User: The target is an HU family DNA-binding protein from Shewanella: MSEAMKYNKAELIAFLEEKAGVSPEHADAFLDHFAESITQALANGERVELRGLGVFDAVEMPPRKARNPKTGQELVAPGMTRVKFKASKNSVKHLVAE

The starting minibinder is: SVEFDQNMTIEEGLEILDTFAEIFENARRKGKMPDEVADSLMNQVRRFREGLQSGSAAKREEALRDLKELLVLLVDALAEMLQ

The predicted pose of the binder on its target:
Amino acid sequence: MSEAMKYNKAELIAFLEEKAGVSPEHADAFLDHFAESITQALANGERVELRGLGVFDAVEMPPRKARNPKTGQELVAPGMTRVKFKASKNSVKHLVAE
Amino acid sequence: SVEFDQNMTIEEGLEILDTFAEIFENARRKGKMPDEVADSLMNQVRRFREGLQSGSAAKREEALRDLKELLVLLVDALAEMLQ
């Protein structure tokens, strides 16, 4: 680690190695595929919910039939979204930007 | 960061594990994850599931605690990666 405490990925990798015996390479692959799966689900208009914690959601909707607000024309737009995590409880600290 | 809520139920934990299993199997099916990695991760899903469904309250609480910690770390890592 070039900067301790800076990489949340490193903390997860350490947890998976310690608690589950998952190698760092496998933990890294897990994260990459999880991130890709979230992106794909959101692009398909789906949500990724972690019950008791929150929901990964898009700032703008993933690809789906939509109406152009300027013309009223229906279209199918490819997804171009930023992914944000929204905590599920009002008393739970909100996820900081992005 | 996200502060984890003490209210996660056994059923919510099981649903999260189903989501993990789906992600891992899909990645394996697409050839993006070696079978050995997918098998290892699926074994961990199974172990968590067994803990959450244990007849022992102590084992159920331990599994919930470990799953909550995993989820916080996972969410923080994914938020970093997706930015």

Where do they meet?

Advisor: All structures and binding effects here are computed predictions, not measurements. The binder's three helices cover a hydrophobic surface that includes target F30, F34, L50, L53 and F85, with charged residues such as R51 nearby.

User: Is the variant with L to F at position 74 an improvement over the starting design?

Advisor: Yes, a large predicted improvement, and it becomes the running best. In helix 3, binder L74 rests against target F30 and F34. F74 keeps the F34 contact while the pose shifts: the binder reaches target G52, S91 and H94 and gives up some packing elsewhere. The larger aromatic ring may fill this hydrophobic site better.

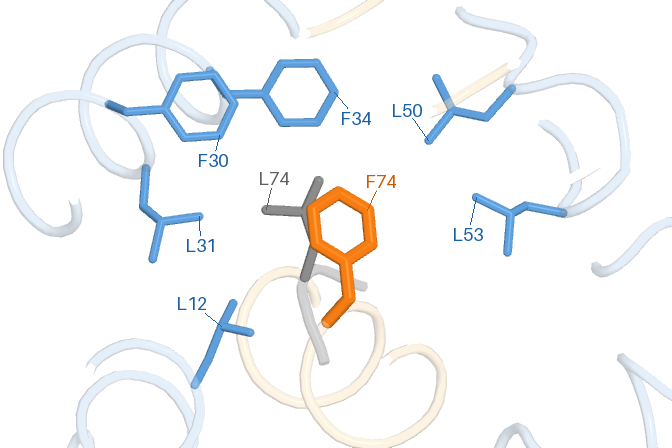
L to F at position 74 near target F30, F34 and L53, with the old side chain gray, the new one orange and target residues blue. The close-ups each come from a single predicted structure, whose polar contacts are dashed; the text goes by what most predictions agree on, which may be fewer bonds.

User: Evaluate the effect of Q to E at position 6 on affinity.

Advisor: No discernible effect is predicted, so Q6 stays. This binder loop residue lies against target H94, whereas glutamate only grazes target S91. The H94 contact seems dispensable.

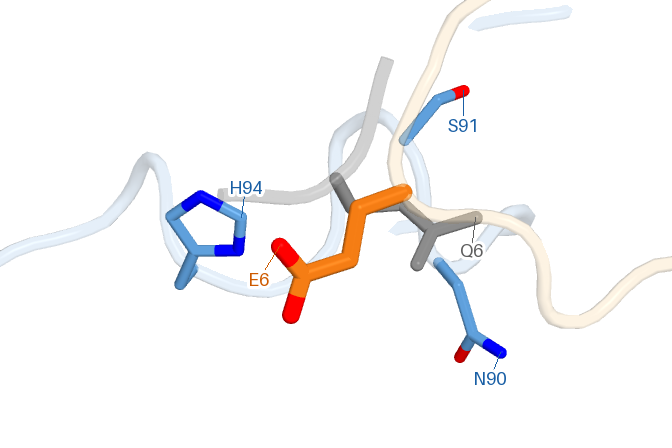
Q to E at position 6, with target N90, S91 and H94.

User: Should I expect E to I at position 80 to leave binding intact, or change it?

Advisor: Expect a large change for the worse, so the swap is dropped. In helix 3, binder E80 touches target M5 and N8, while isoleucine touches K6 and N8. Elsewhere, a hydrogen bond to target S91 and a salt bridge to K89 disappear. A beta-branched side chain may sit poorly in this helical position.

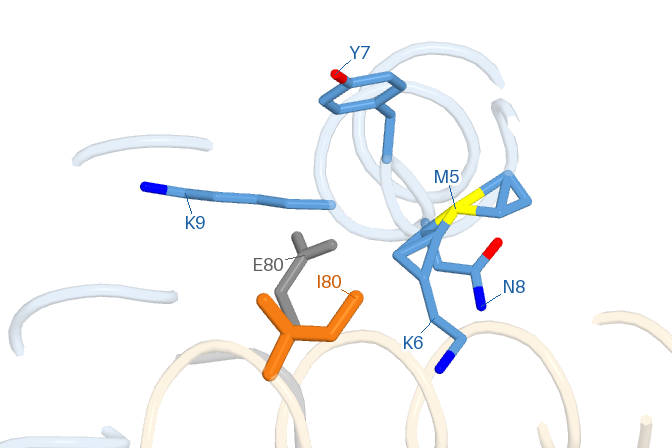
E to I at position 80, with target M5, K6 and N8.

User: Is F to I at position 74 a gain-of-affinity swap?

Advisor: No, predicted affinity falls sharply, and F74 stays. The binder's ring meets target F34, but the isoleucine variant cannot be placed reliably, so its contacts are unknown. With leucine also inferior, this position appears to need more than a medium-sized hydrophobic side chain.

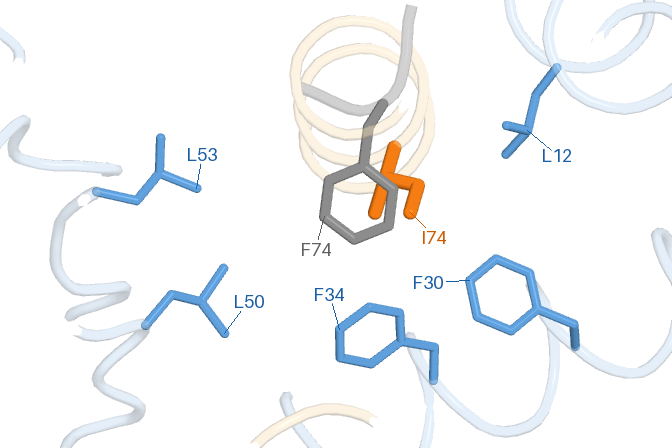
F to I at position 74, with target F30, F34 and L53.

User: Is L to R at position 71 likely to make the binder stickier?

Advisor: Yes, it is predicted to be stickier, and R71 joins F74 in the running best. Both side chains reach from helix 3 to target L53, arginine presumably using its long hydrocarbon stem. Binder V2, F4 and F20 gain contacts with target F85, A87 and L53 respectively, while links to target K89, S91 and H94 go. The benefit may come from this wider repacking.

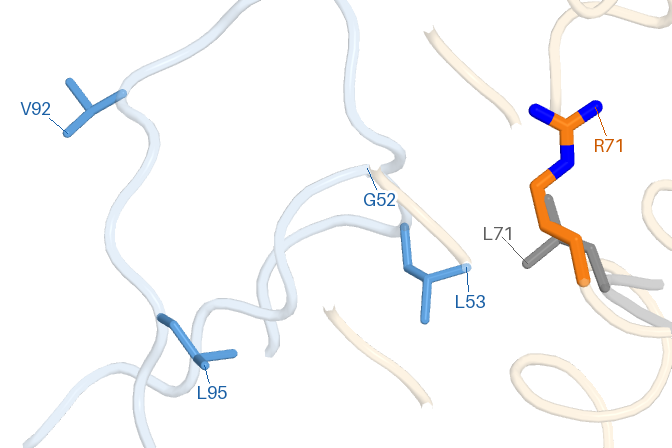
L to R at position 71, with target G52, L53, V92 and L95.

User: Would the variant with S to M at position 40 bind less well than the running best?

Advisor: No, about as well in the predictions, and S40 stays. The serine in helix 2 skims target A20 and V22, while methionine settles against G21 and V22. Closer packing on this target loop brings no evident benefit.

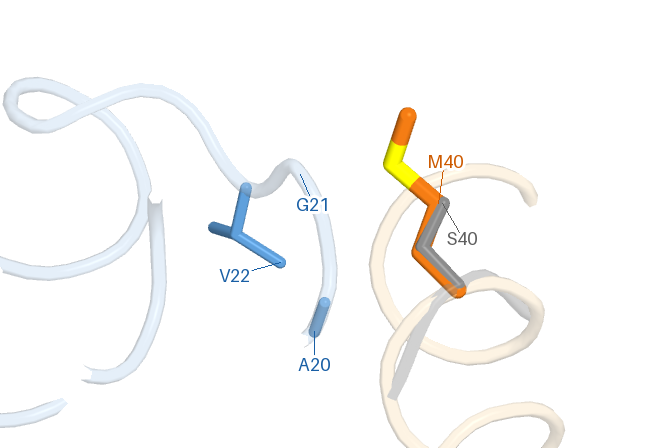
S to M at position 40, with target A20, G21 and V22.

User: Does F to K at position 20 improve on the running best?

Advisor: No, it is a large predicted step backward and is dropped. Binder F20, in helix 1, leans on target L53, and the lysine variant has no dependable bound arrangement. Replacing a ring with a charge in hydrophobic surroundings could disrupt the interface or the binder's own fold.

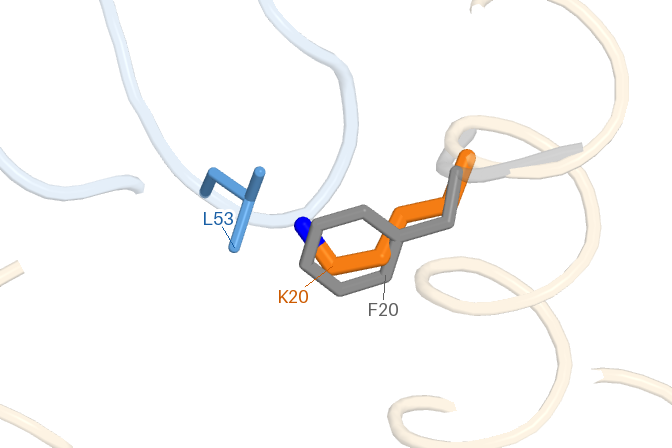
F to K at position 20, laid onto the earlier design's pose beside target L53.

User: What effect does A to L at position 77 have on affinity?

Advisor: Modelled affinity decreases greatly, so A77 stays. This alanine in helix 3 sits against target L12. Leucine instead meets target M5, K9 and L31, the pose moves, and contacts with target G52, F85 and A87 are lost. There is probably too little room for the extra bulk.

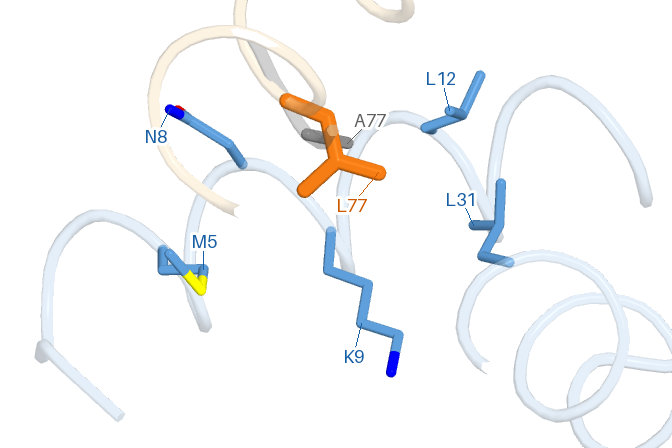
A to L at position 77, with target M5, K9, L12 and L31.

User: Should K to H at position 32 leave binding intact, or change it?

Advisor: It is expected to leave it intact, and K32 stays. Either side chain in this binder loop rests on target H33, so lysine's charge appears unnecessary.

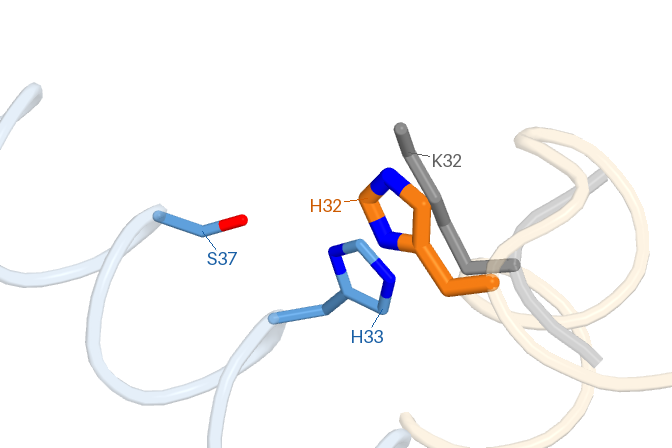
K to H at position 32, with target H33 and S37.

User: Does T to Q at position 19 gain affinity?

Advisor: No, computed affinity is unchanged, and T19 stays. From helix 1, both residues contact target L50 and hydrogen-bond to the backbone of target R51. Glutamine adds packing against R51, whose salt bridge passes from binder E15 to E22, apparently an even trade.

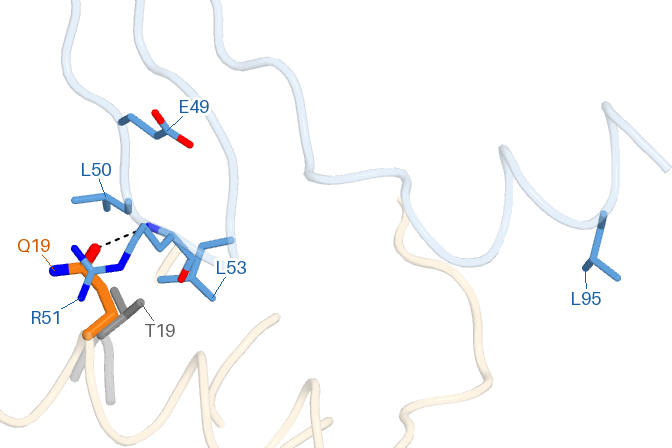
T to Q at position 19, with target L50, R51 and L53.

User: Is K to N at position 30 likely to make the binder stickier?

Advisor: No, predicted binding is unchanged, so K30 stays. This lysine in helix 1 only brushes target A97 and E98, and asparagine makes no lasting contact. There seems to be little to lose here.

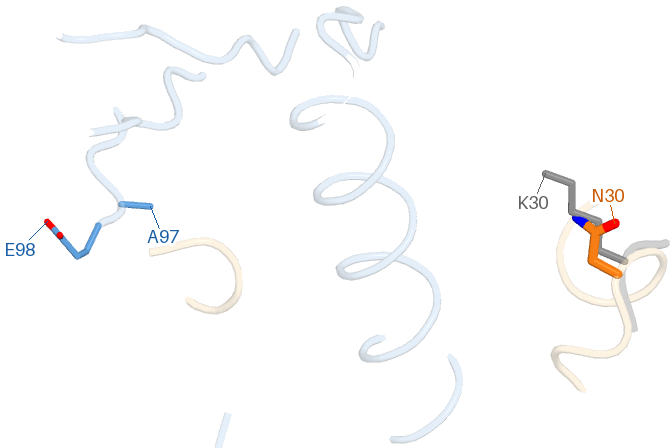
K to N at position 30, with target A97 and E98.

User: Would M to E at position 81 make the design bind less well?

Advisor: No, it is modelled to bind about as well, and M81 stays. The methionine in helix 3 touches target K9, L31, D32 and A35. Glutamate keeps A35 and forms a salt bridge with K9, but loses L31 and approaches the negatively charged D32. These effects may cancel.

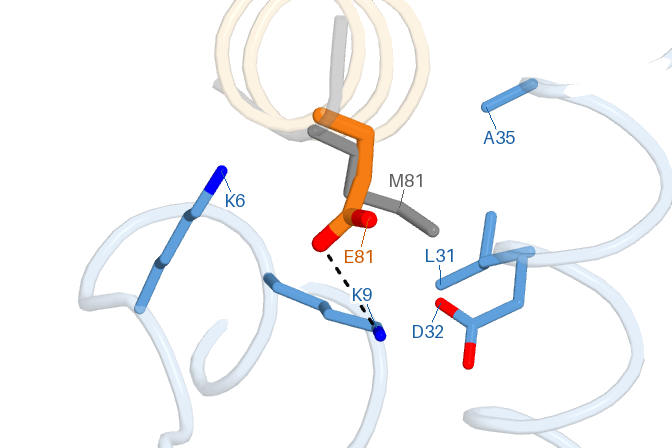
M to E at position 81, with target K9, L31, D32 and A35.

User: Is E to Y at position 80 an improvement over the running best?

Advisor: No, the predictions put it on par, and E80 stays. In the running best, binder E80 hydrogen-bonds with target K6 and the backbone of Y7, N8 and K9. Tyrosine holds no stable contact, so those bonds seem dispensable. The earlier penalty at this position may therefore reflect isoleucine itself, although that step precedes the addition of R71.

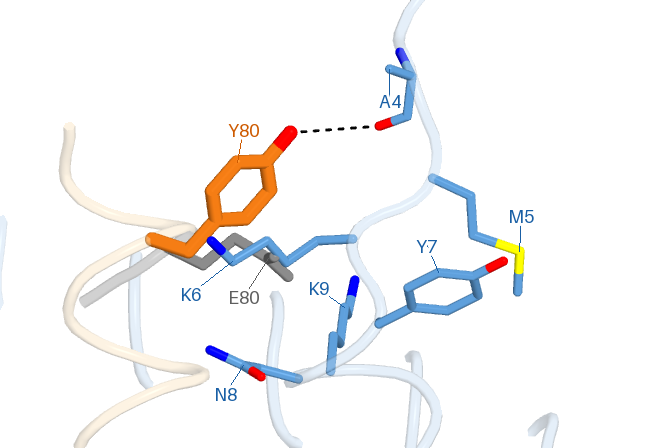
E to Y at position 80, with target K6, Y7, N8 and K9.

User: Evaluate the effect of R to D at position 47.

Advisor: There is no discernible effect on predicted affinity, and R47 stays. The arginine in helix 2 hydrogen-bonds to the backbone of target K19, while aspartate has no persistent partner on the target. Water may readily replace that bond.

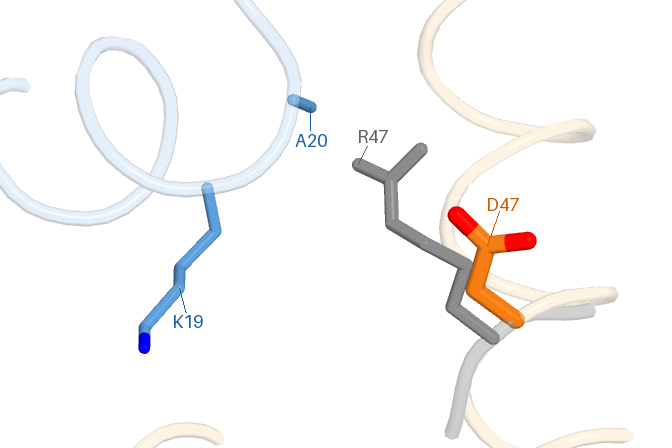
R to D at position 47, with target K19 and A20.

User: Should I expect L to W at position 82 to preserve binding, or change it?

Advisor: Expect a change for the worse, so L82 stays. At the end of helix 3, both residues contact target A35, I38, F56 and V83. Tryptophan adds a hydrogen bond to target T39, but binder L78 loses target I38 and binder I16 loses target L53. The bulky ring may pry other packing apart.

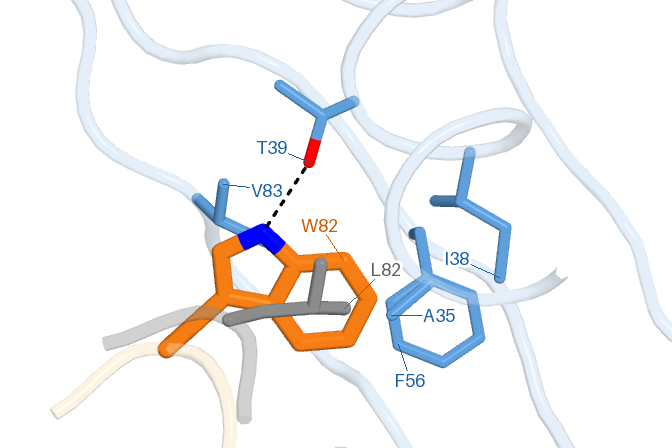
L to W at position 82, with target A35, I38, T39, F56 and V83.

User: Is V to A at position 37 a gain-of-affinity swap?

Advisor: No, modelled affinity is unchanged, and V37 stays. The valine in helix 2 spans target V22 and H26, while alanine retains only H26. That smaller footprint appears sufficient.

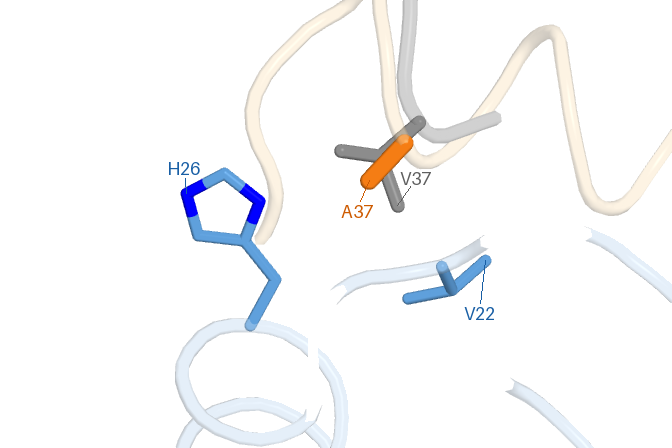
V to A at position 37, with target V22 and H26.

User: Would F to M at position 48 make the binder stickier?

Advisor: No, binding is expected to be unchanged, so F48 stays. Both side chains, in helix 2, scarcely reach target F15, which suggests the ring contributes little to the interface.

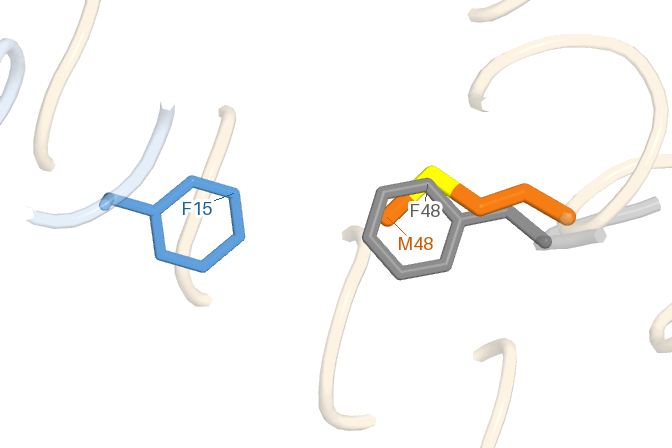
F to M at position 48, with target F15.

User: Would the variant with R to H at position 71 bind less well than the running best?

Advisor: Yes, less well by prediction, and R71 stays. Histidine still touches target L53, but binder V2, E15 and I16 lose target F85, G52 and L53 respectively, while other contacts form. Leucine, arginine and histidine all meet L53, so that contact does not explain the ranking. Arginine's reach or charge may matter.

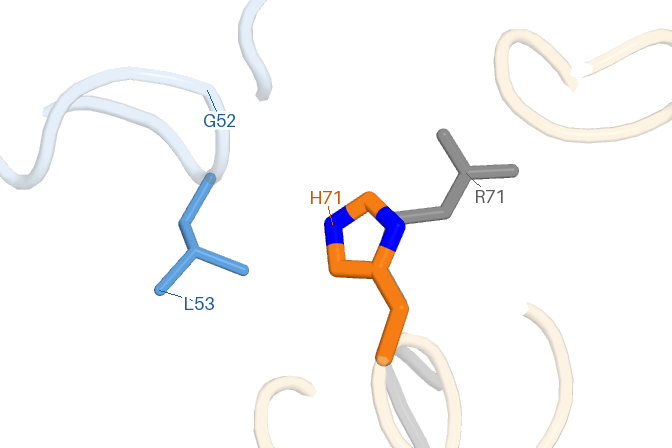
R to H at position 71, with target G52 and L53.

User: Is E to R at position 15 an improvement?

Advisor: No, it is predicted to be on par, and E15 stays. This glutamate in helix 1 lies against target R51 and G52 and forms a salt bridge with R51. Arginine puts like charges together without an evident penalty, so the bridge probably contributes little.

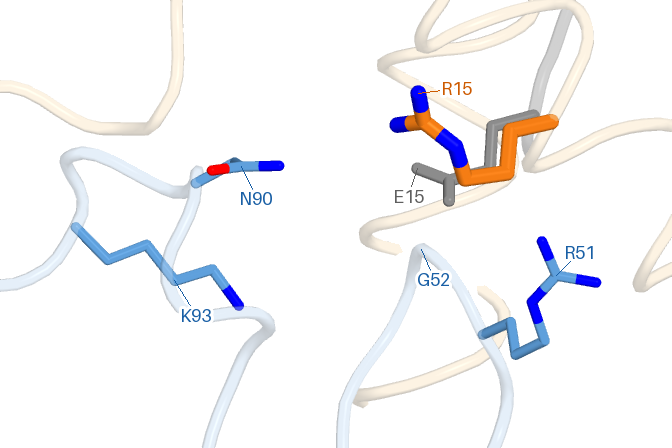
E to R at position 15, with target R51 and G52.

User: Which design ranks highest overall?

Advisor: The variant combining L to F at position 74 with L to R at position 71 has a confidently modelled interface and far better predicted binding than the start. Its sequence is: SVEFDQNMTIEEGLEILDTFAEIFENARRKGKMPDEVADSLMNQVRRFREGLQSGSAAKREEALRDLKELRVLFVDALAEMLQ

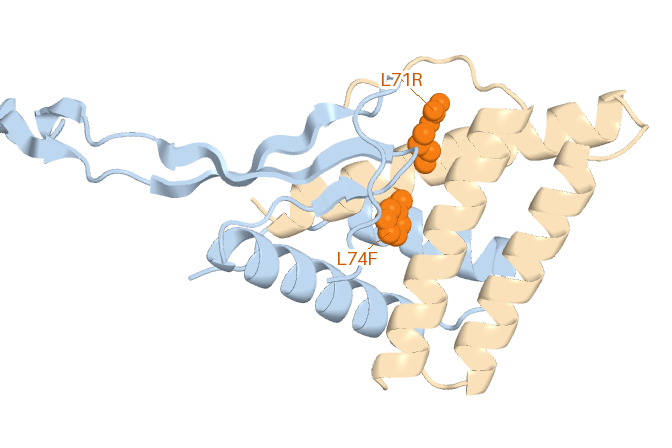
The whole final complex, with the target pale blue, the binder pale orange and binder R71 and F74 as orange spheres.

User: What does this target want from a binder?

Advisor: The predictions favor well-fitted hydrophobic packing, especially from helix 3. That means an aromatic F74 against target F34 and L53, a small A77 against target L12, and a medium-sized L82 among target A35, I38, F56 and V83. Around target L53, they prefer arginine to leucine or histidine at binder position 71, along with a hydrophobic F20 from helix 1.

They disfavor leucine or isoleucine at binder position 74, extra bulk at 77 or 82, lysine at 20 and isoleucine at 80. Polar contacts from binder positions 15, 47 and 80 can each be given up with little predicted cost, so the fit of the hydrophobic center appears to matter more than added hydrogen bonds or salt bridges.